The binder covered a largely helical surface of DarP, a ribosomal maturation protein from Gammaproteobacteria. There the target's Pro92, Tyr93 and Trp97 lay among charged residues such as Asp80, Glu87 and Asp100, facing the second and third helices of a 76-residue minibinder. Every structure and binding outcome here was computed, and none was measured.

Target sequence: MEQEYNDDDYISKSERKRESDRLQELGEKLMSLKPDDLNRLPLSDRLRRAIDESRRISAHEARRRHAQFVGRVMREDSGDQVEQALEALDNPYRARWLMDWLDKLLALADVRDSESMIQEMLEQYPHGDRQHLRNLCRNVLQARVAEDAERAAKDKFKRERRKLSDYLNEMEKLLPLY

Starting binder, the initial parent sequence: MSELERLIEEVRRLIGGDEDKQKVDEIIDRALERIERARRRGERKKSEALEAQLEAYLKRMIRFLKEHPEAAAEKQ

The predicted pose of the binder on its target:
């Protein structure tokens, strides 16, 4: 009953403080999300209520303790899904990765090379819809035109590029929900 | 040395900026904690999926940093 427990108890005082600080950080991030972002997360009823209750807490220490509670509820109810999504917001290269990937896709001479690029993207974002991404890539590649093309063709290309760019940003915005 | 450990070491070598390095180190550390937690719970399929996710992240980071030396040097 307690044999494994005693080893953990003796070793981890600074680890417990680090964990408490981490739970506070996660809770504060959840409490600060805009409604649209919050609605995209697979929040348990308990977690959603805890976040909503934070609106009625103004005292600094009470908010700090409540943030720790929100973080604990998140981990208990959601496992890794919500935490991984929150961590995506801290990736310093996220916008640059997406732009770089898009530029490389649009520079492809052989459109068959898009399949390996799509695979790479979905390895990073396994929650992405493979068929939807493939369709968006095919559409923008087929819509590529020269700089001196007619306005209507250039407008179609810009629309298809925007659709793909929007989907890439959606996949990145809150990373994998599994 | 595992593939995951090799990738982590290479990412840490390539990042030059202190702020970016701290952010990426925190992402890596949290991912490793999730992998270890799944292993302690005996959740083999989940731990393998989490490892694959971290490997994909690190490979993409390495590719990006090698192609963009200005990002590896901290400030542009």

The first variant changed binder aspartate 20 to glutamate, in helix 2, and was predicted to be tolerated, with no real gain. Glu20 still lay against the target's Pro92 and Tyr93 but lost the hydrogen bond to Tyr93. The longer acid seemed an adequate substitute, and the parent sequence stayed unchanged.

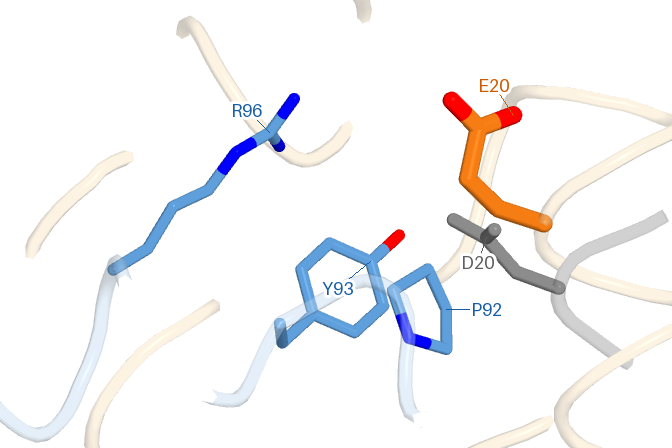
Aspartate 20 to glutamate beside Pro92, Tyr93 and Arg96, with the old side chain gray, the new one orange and target residues blue. Here and below, any dashes link polar atoms that lie close in one sampled model; the discussion ignores those that don't recur across predictions.

With leucine 65 to isoleucine, in helix 3, the modelled interface improved, and the mutation was kept. Both side chains touched the target's Tyr93, while binder Glu67 lost a salt bridge to target Lys104 and an unfavorable approach to target Asp100. Isoleucine branches nearer the backbone and may have fitted the ring better.

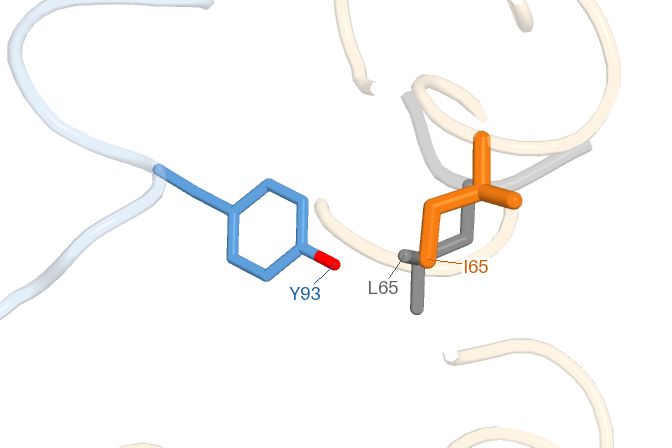
Leucine 65 to isoleucine, with target Tyr93.

Changing methionine 61 to isoleucine, one turn earlier, was predicted to be advantageous, and this variant became the parent sequence. Contact with the target's Tyr93 persisted, and binder His68 regained a hydrogen bond to target Asp100. A compact, less flexible hydrophobic side chain may have suited the space.

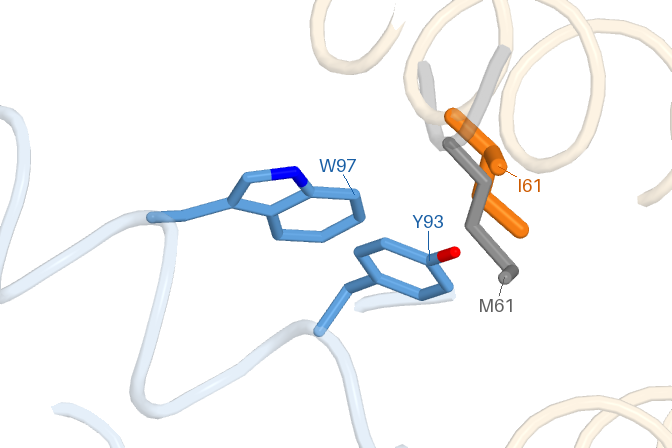
Methionine 61 to isoleucine, with target Tyr93 and Trp97.

Aspartate 20 to proline was predicted to weaken binding sharply and was discarded. In the current parent sequence, Asp20 formed a salt bridge with the target's Arg96, whereas proline kept only the contact with target Pro92. Unlike glutamate, it removed the charge and could also have distorted the helix.

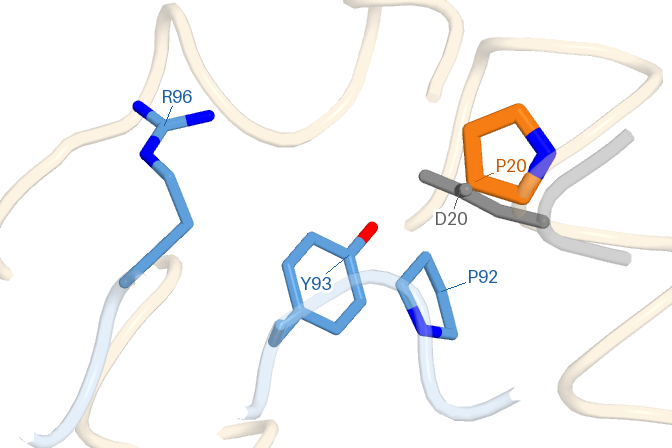
Aspartate 20 to proline, with target Pro92, Tyr93 and Arg96.

A variant taking arginine 37 to glutamate, in helix 2, was far less likely to bind, by the model, and was dropped. Arg37 had paired with the target's Asp80, despite lying near target Arg75. Glu37 lost that salt bridge and approached target Glu19, so the reversal probably traded attraction for repulsion.

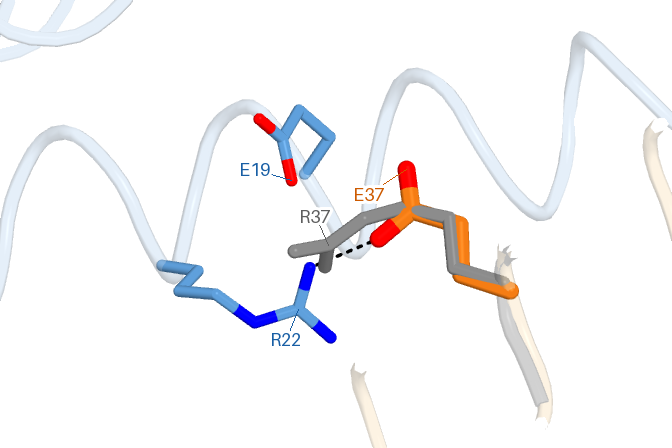
Arginine 37 to glutamate near target Glu19 and Arg22, with the old binder laid onto the new pose.

Mutating tyrosine 57 to glycine, in helix 3, gave a variant that outperformed the parent sequence in silico and replaced it. The tyrosine had hydrogen-bonded to the target's Asn91 and rested against its Trp97 and Tyr178; glycine merely grazed Tyr178. Elsewhere, binder Asp20 recovered its hydrogen bond to target Tyr93, and binder Arg40 paired with target Glu15. Removing the ring may have let the helices settle differently, enough to outweigh the lost contacts.

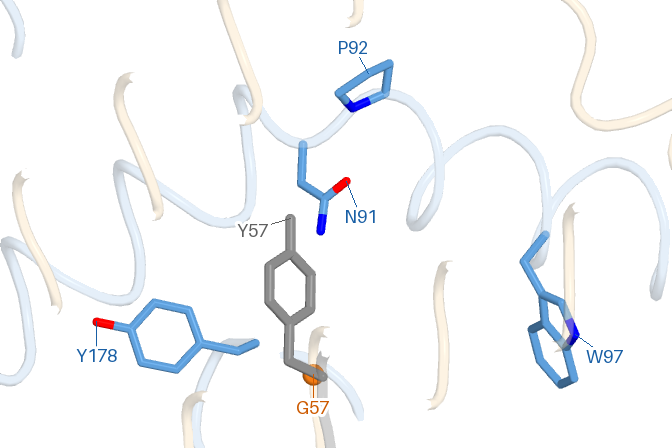
Tyrosine 57 to glycine, with target Asn91, Pro92, Trp97 and Tyr178.

Isoleucine 65 to aspartate was predicted to be severely damaging and was not kept. Asp65 made no lasting contact where isoleucine had met the target's Tyr93, and binder Asp20 also lost its hold on that residue. The ring apparently needed a nonpolar partner here, which both leucine and isoleucine had supplied.

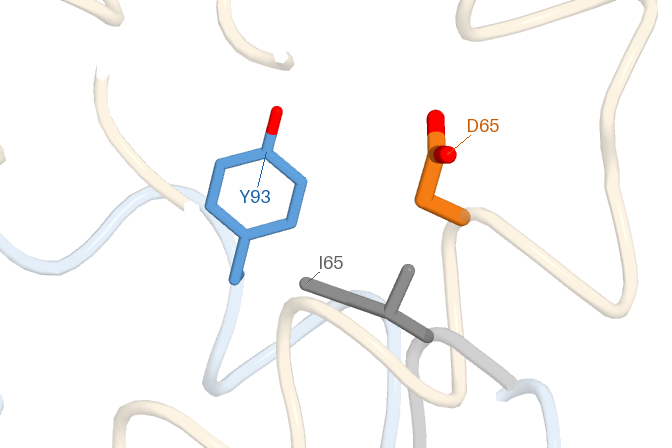
Isoleucine 65 to aspartate, with target Tyr93.

Glutamine 53 to glutamate, in helix 3, made little difference in silico, and the parent sequence stood. Glutamate remained against the target's Tyr178 but gave up the contact with its Pro176 and the hydrogen bond to its Gln84. Those two interactions seemed dispensable.

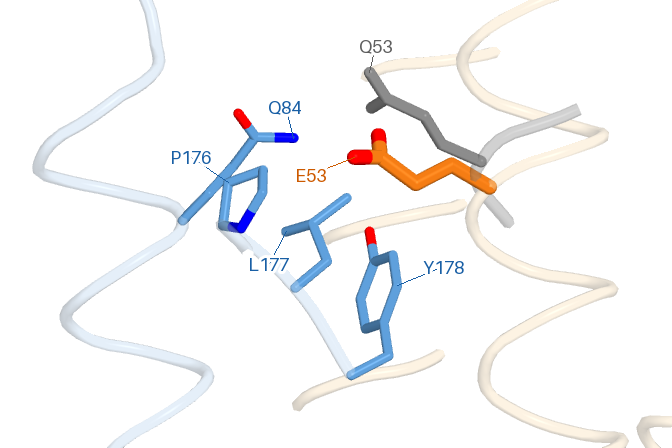
Glutamine 53 to glutamate, with target Gln84, Pro176, Leu177 and Tyr178.

The modelled interface deteriorated greatly on changing leucine 50 to serine, also in helix 3, so leucine stayed. It had only brushed the target's Gln84, and serine made no consistent contact. So small a loss hardly explained the result; leucine may have supported the binder's own fold.

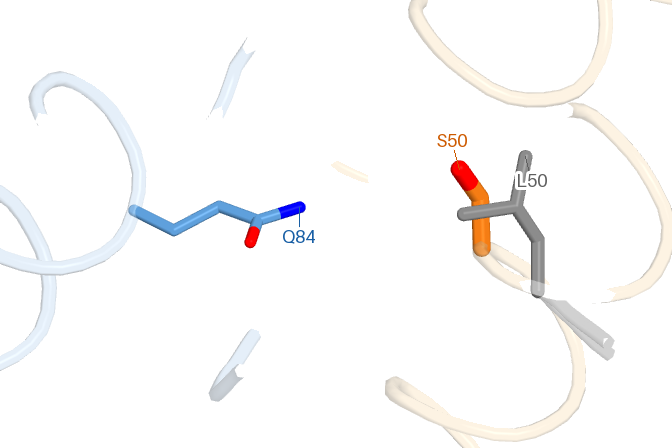
Leucine 50 to serine, with target Gln84.

The variant carrying phenylalanine 64 to tyrosine underperformed in silico and was set aside. Phe64, in helix 3, had nestled against the target's Tyr93, Arg96 and Trp97. Tyrosine kept the first two but exchanged Trp97 for Asp100, suggesting that the added hydroxyl drew the ring away from a favorable aromatic contact.

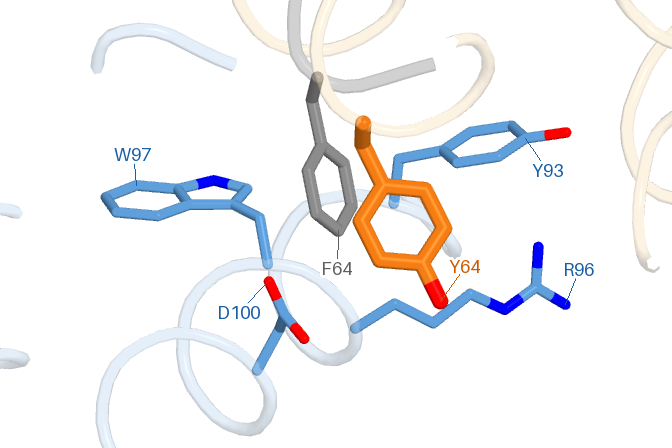
Phenylalanine 64 to tyrosine, with target Tyr93, Arg96, Trp97 and Asp100.

Phenylalanine 64 to glutamate left the design much less likely to bind, by the model, and was rejected. No reliable pose emerged, so new contacts could not be assigned. Putting a charge in place of the ring presumably removed the nonpolar packing against the target's Tyr93 and Trp97, which tyrosine had partly preserved.

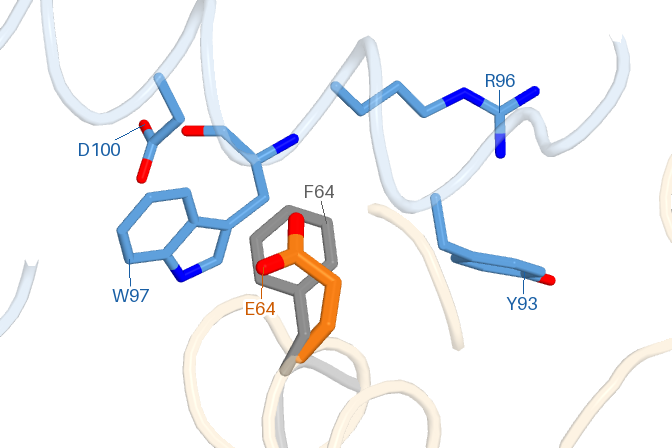
Phenylalanine 64 to glutamate, with the variant laid onto the earlier design's pose beside target Tyr93, Arg96, Trp97 and Asp100.

Changing isoleucine 61 to phenylalanine was predicted to weaken binding considerably, and isoleucine was retained. Phenylalanine still reached the target's Tyr93, but binder Ala72 lost its contact with that ring and its backbone hydrogen bond to target Arg96. A rigid ring was perhaps too bulky for a place that had accepted methionine and favored isoleucine.

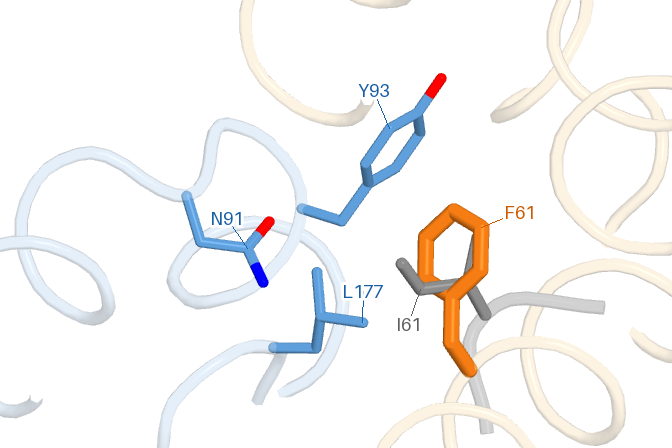
Isoleucine 61 to phenylalanine, with target Asn91, Tyr93 and Leu177.

With arginine 30 to tryptophan, in helix 2, the variant underperformed badly in silico and went no further. Arg30 had lain against the target's Arg22 and Glu87, and tryptophan kept only Arg22. Relief from the neighboring positive charge apparently did not offset losing Glu87, and binder Asp20 also lost contact with target Tyr93.

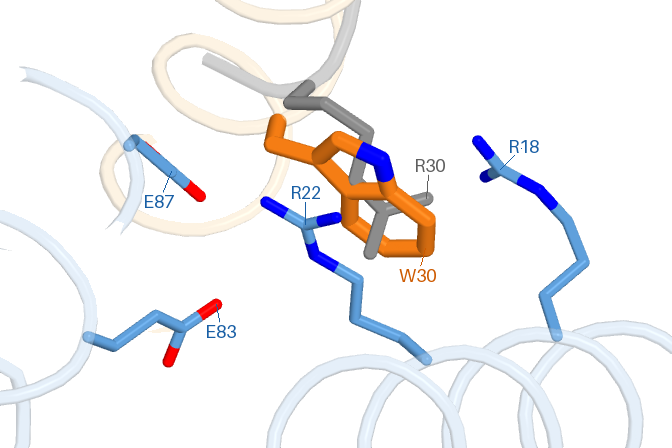
Arginine 30 to tryptophan, with target Arg18, Arg22, Glu83 and Glu87.

Arginine 63 to valine, in helix 3, was predicted to be highly damaging and was not adopted. Arginine had made only glancing contact with the target's Glu123, and valine had no stable partner. The direct contacts explained little, though lost attraction to this acidic region or valine's poorer fit in a helix could have contributed.

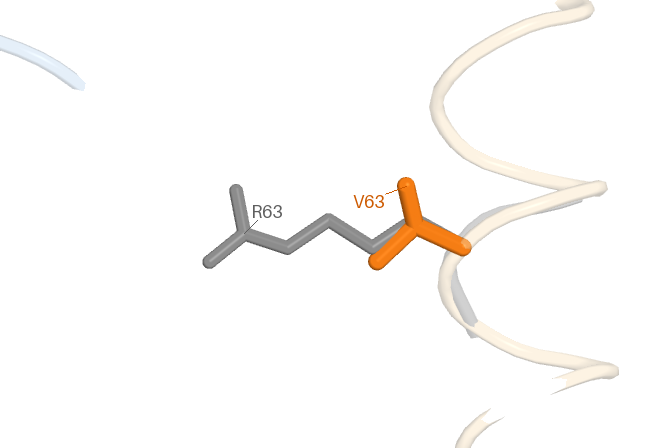
Arginine 63 to valine, with the old binder laid onto the new pose and no target residue near enough to draw.

On changing arginine 30 to isoleucine, the modelled interface deteriorated steeply, and the parent sequence was kept. Like tryptophan, isoleucine touched the target's Arg22 but lost its Glu87. Two differently shaped hydrophobic residues gave the same result, suggesting that this position benefited from arginine's reach and positive charge.

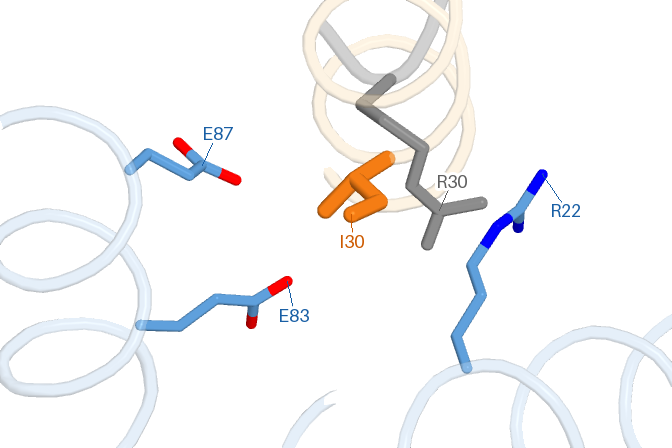
Arginine 30 to isoleucine, with target Arg22, Glu83 and Glu87.

The best design combined leucine 65 to isoleucine, methionine 61 to isoleucine and tyrosine 57 to glycine. It far outperformed the starting binder in silico, and its interface was modelled with confidence.

Final binder: MSELERLIEEVRRLIGGDEDKQKVDEIIDRALERIERARRRGERKKSEALEAQLEAGLKRIIRFIKEHPEAAAEKQ

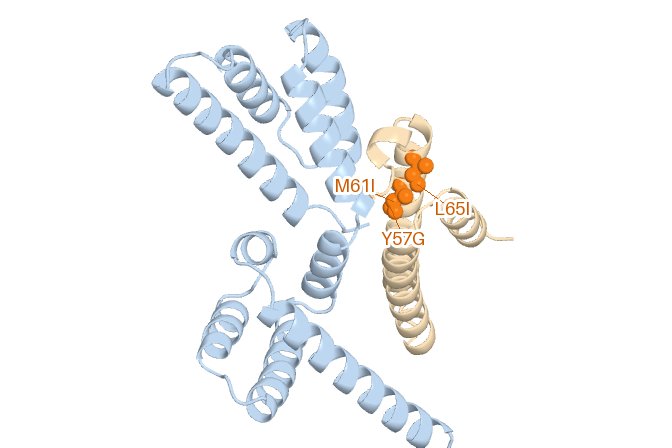
The whole final complex, with the target pale blue, the binder pale orange and side chains that differ from the start as orange spheres.

The predictions favored a closely fitted nonpolar surface against the target's Tyr93 and Trp97: isoleucine at binder positions 61 and 65, and phenylalanine at 64. They disfavored an acid at 64 or 65, a hydroxyl on the ring at 64, and phenylalanine at 61. At binder position 57, glycine was preferred to tyrosine despite touching less of the target. Position 20, near the target's Pro92 and Arg96, accepted either acid but not proline.

Along the target's acidic stretch, the predictions favored arginine at binder position 30, facing Glu87, and at 37, facing Asp80, with hydrophobic replacements at 30 and charge reversal at 37 best avoided. Binder Arg34 and Lys46 also formed salt bridges there but were never varied. Position 53 took either glutamine or glutamate, whereas the model favored keeping binder Leu50 and Arg63, even though both scarcely reached the target.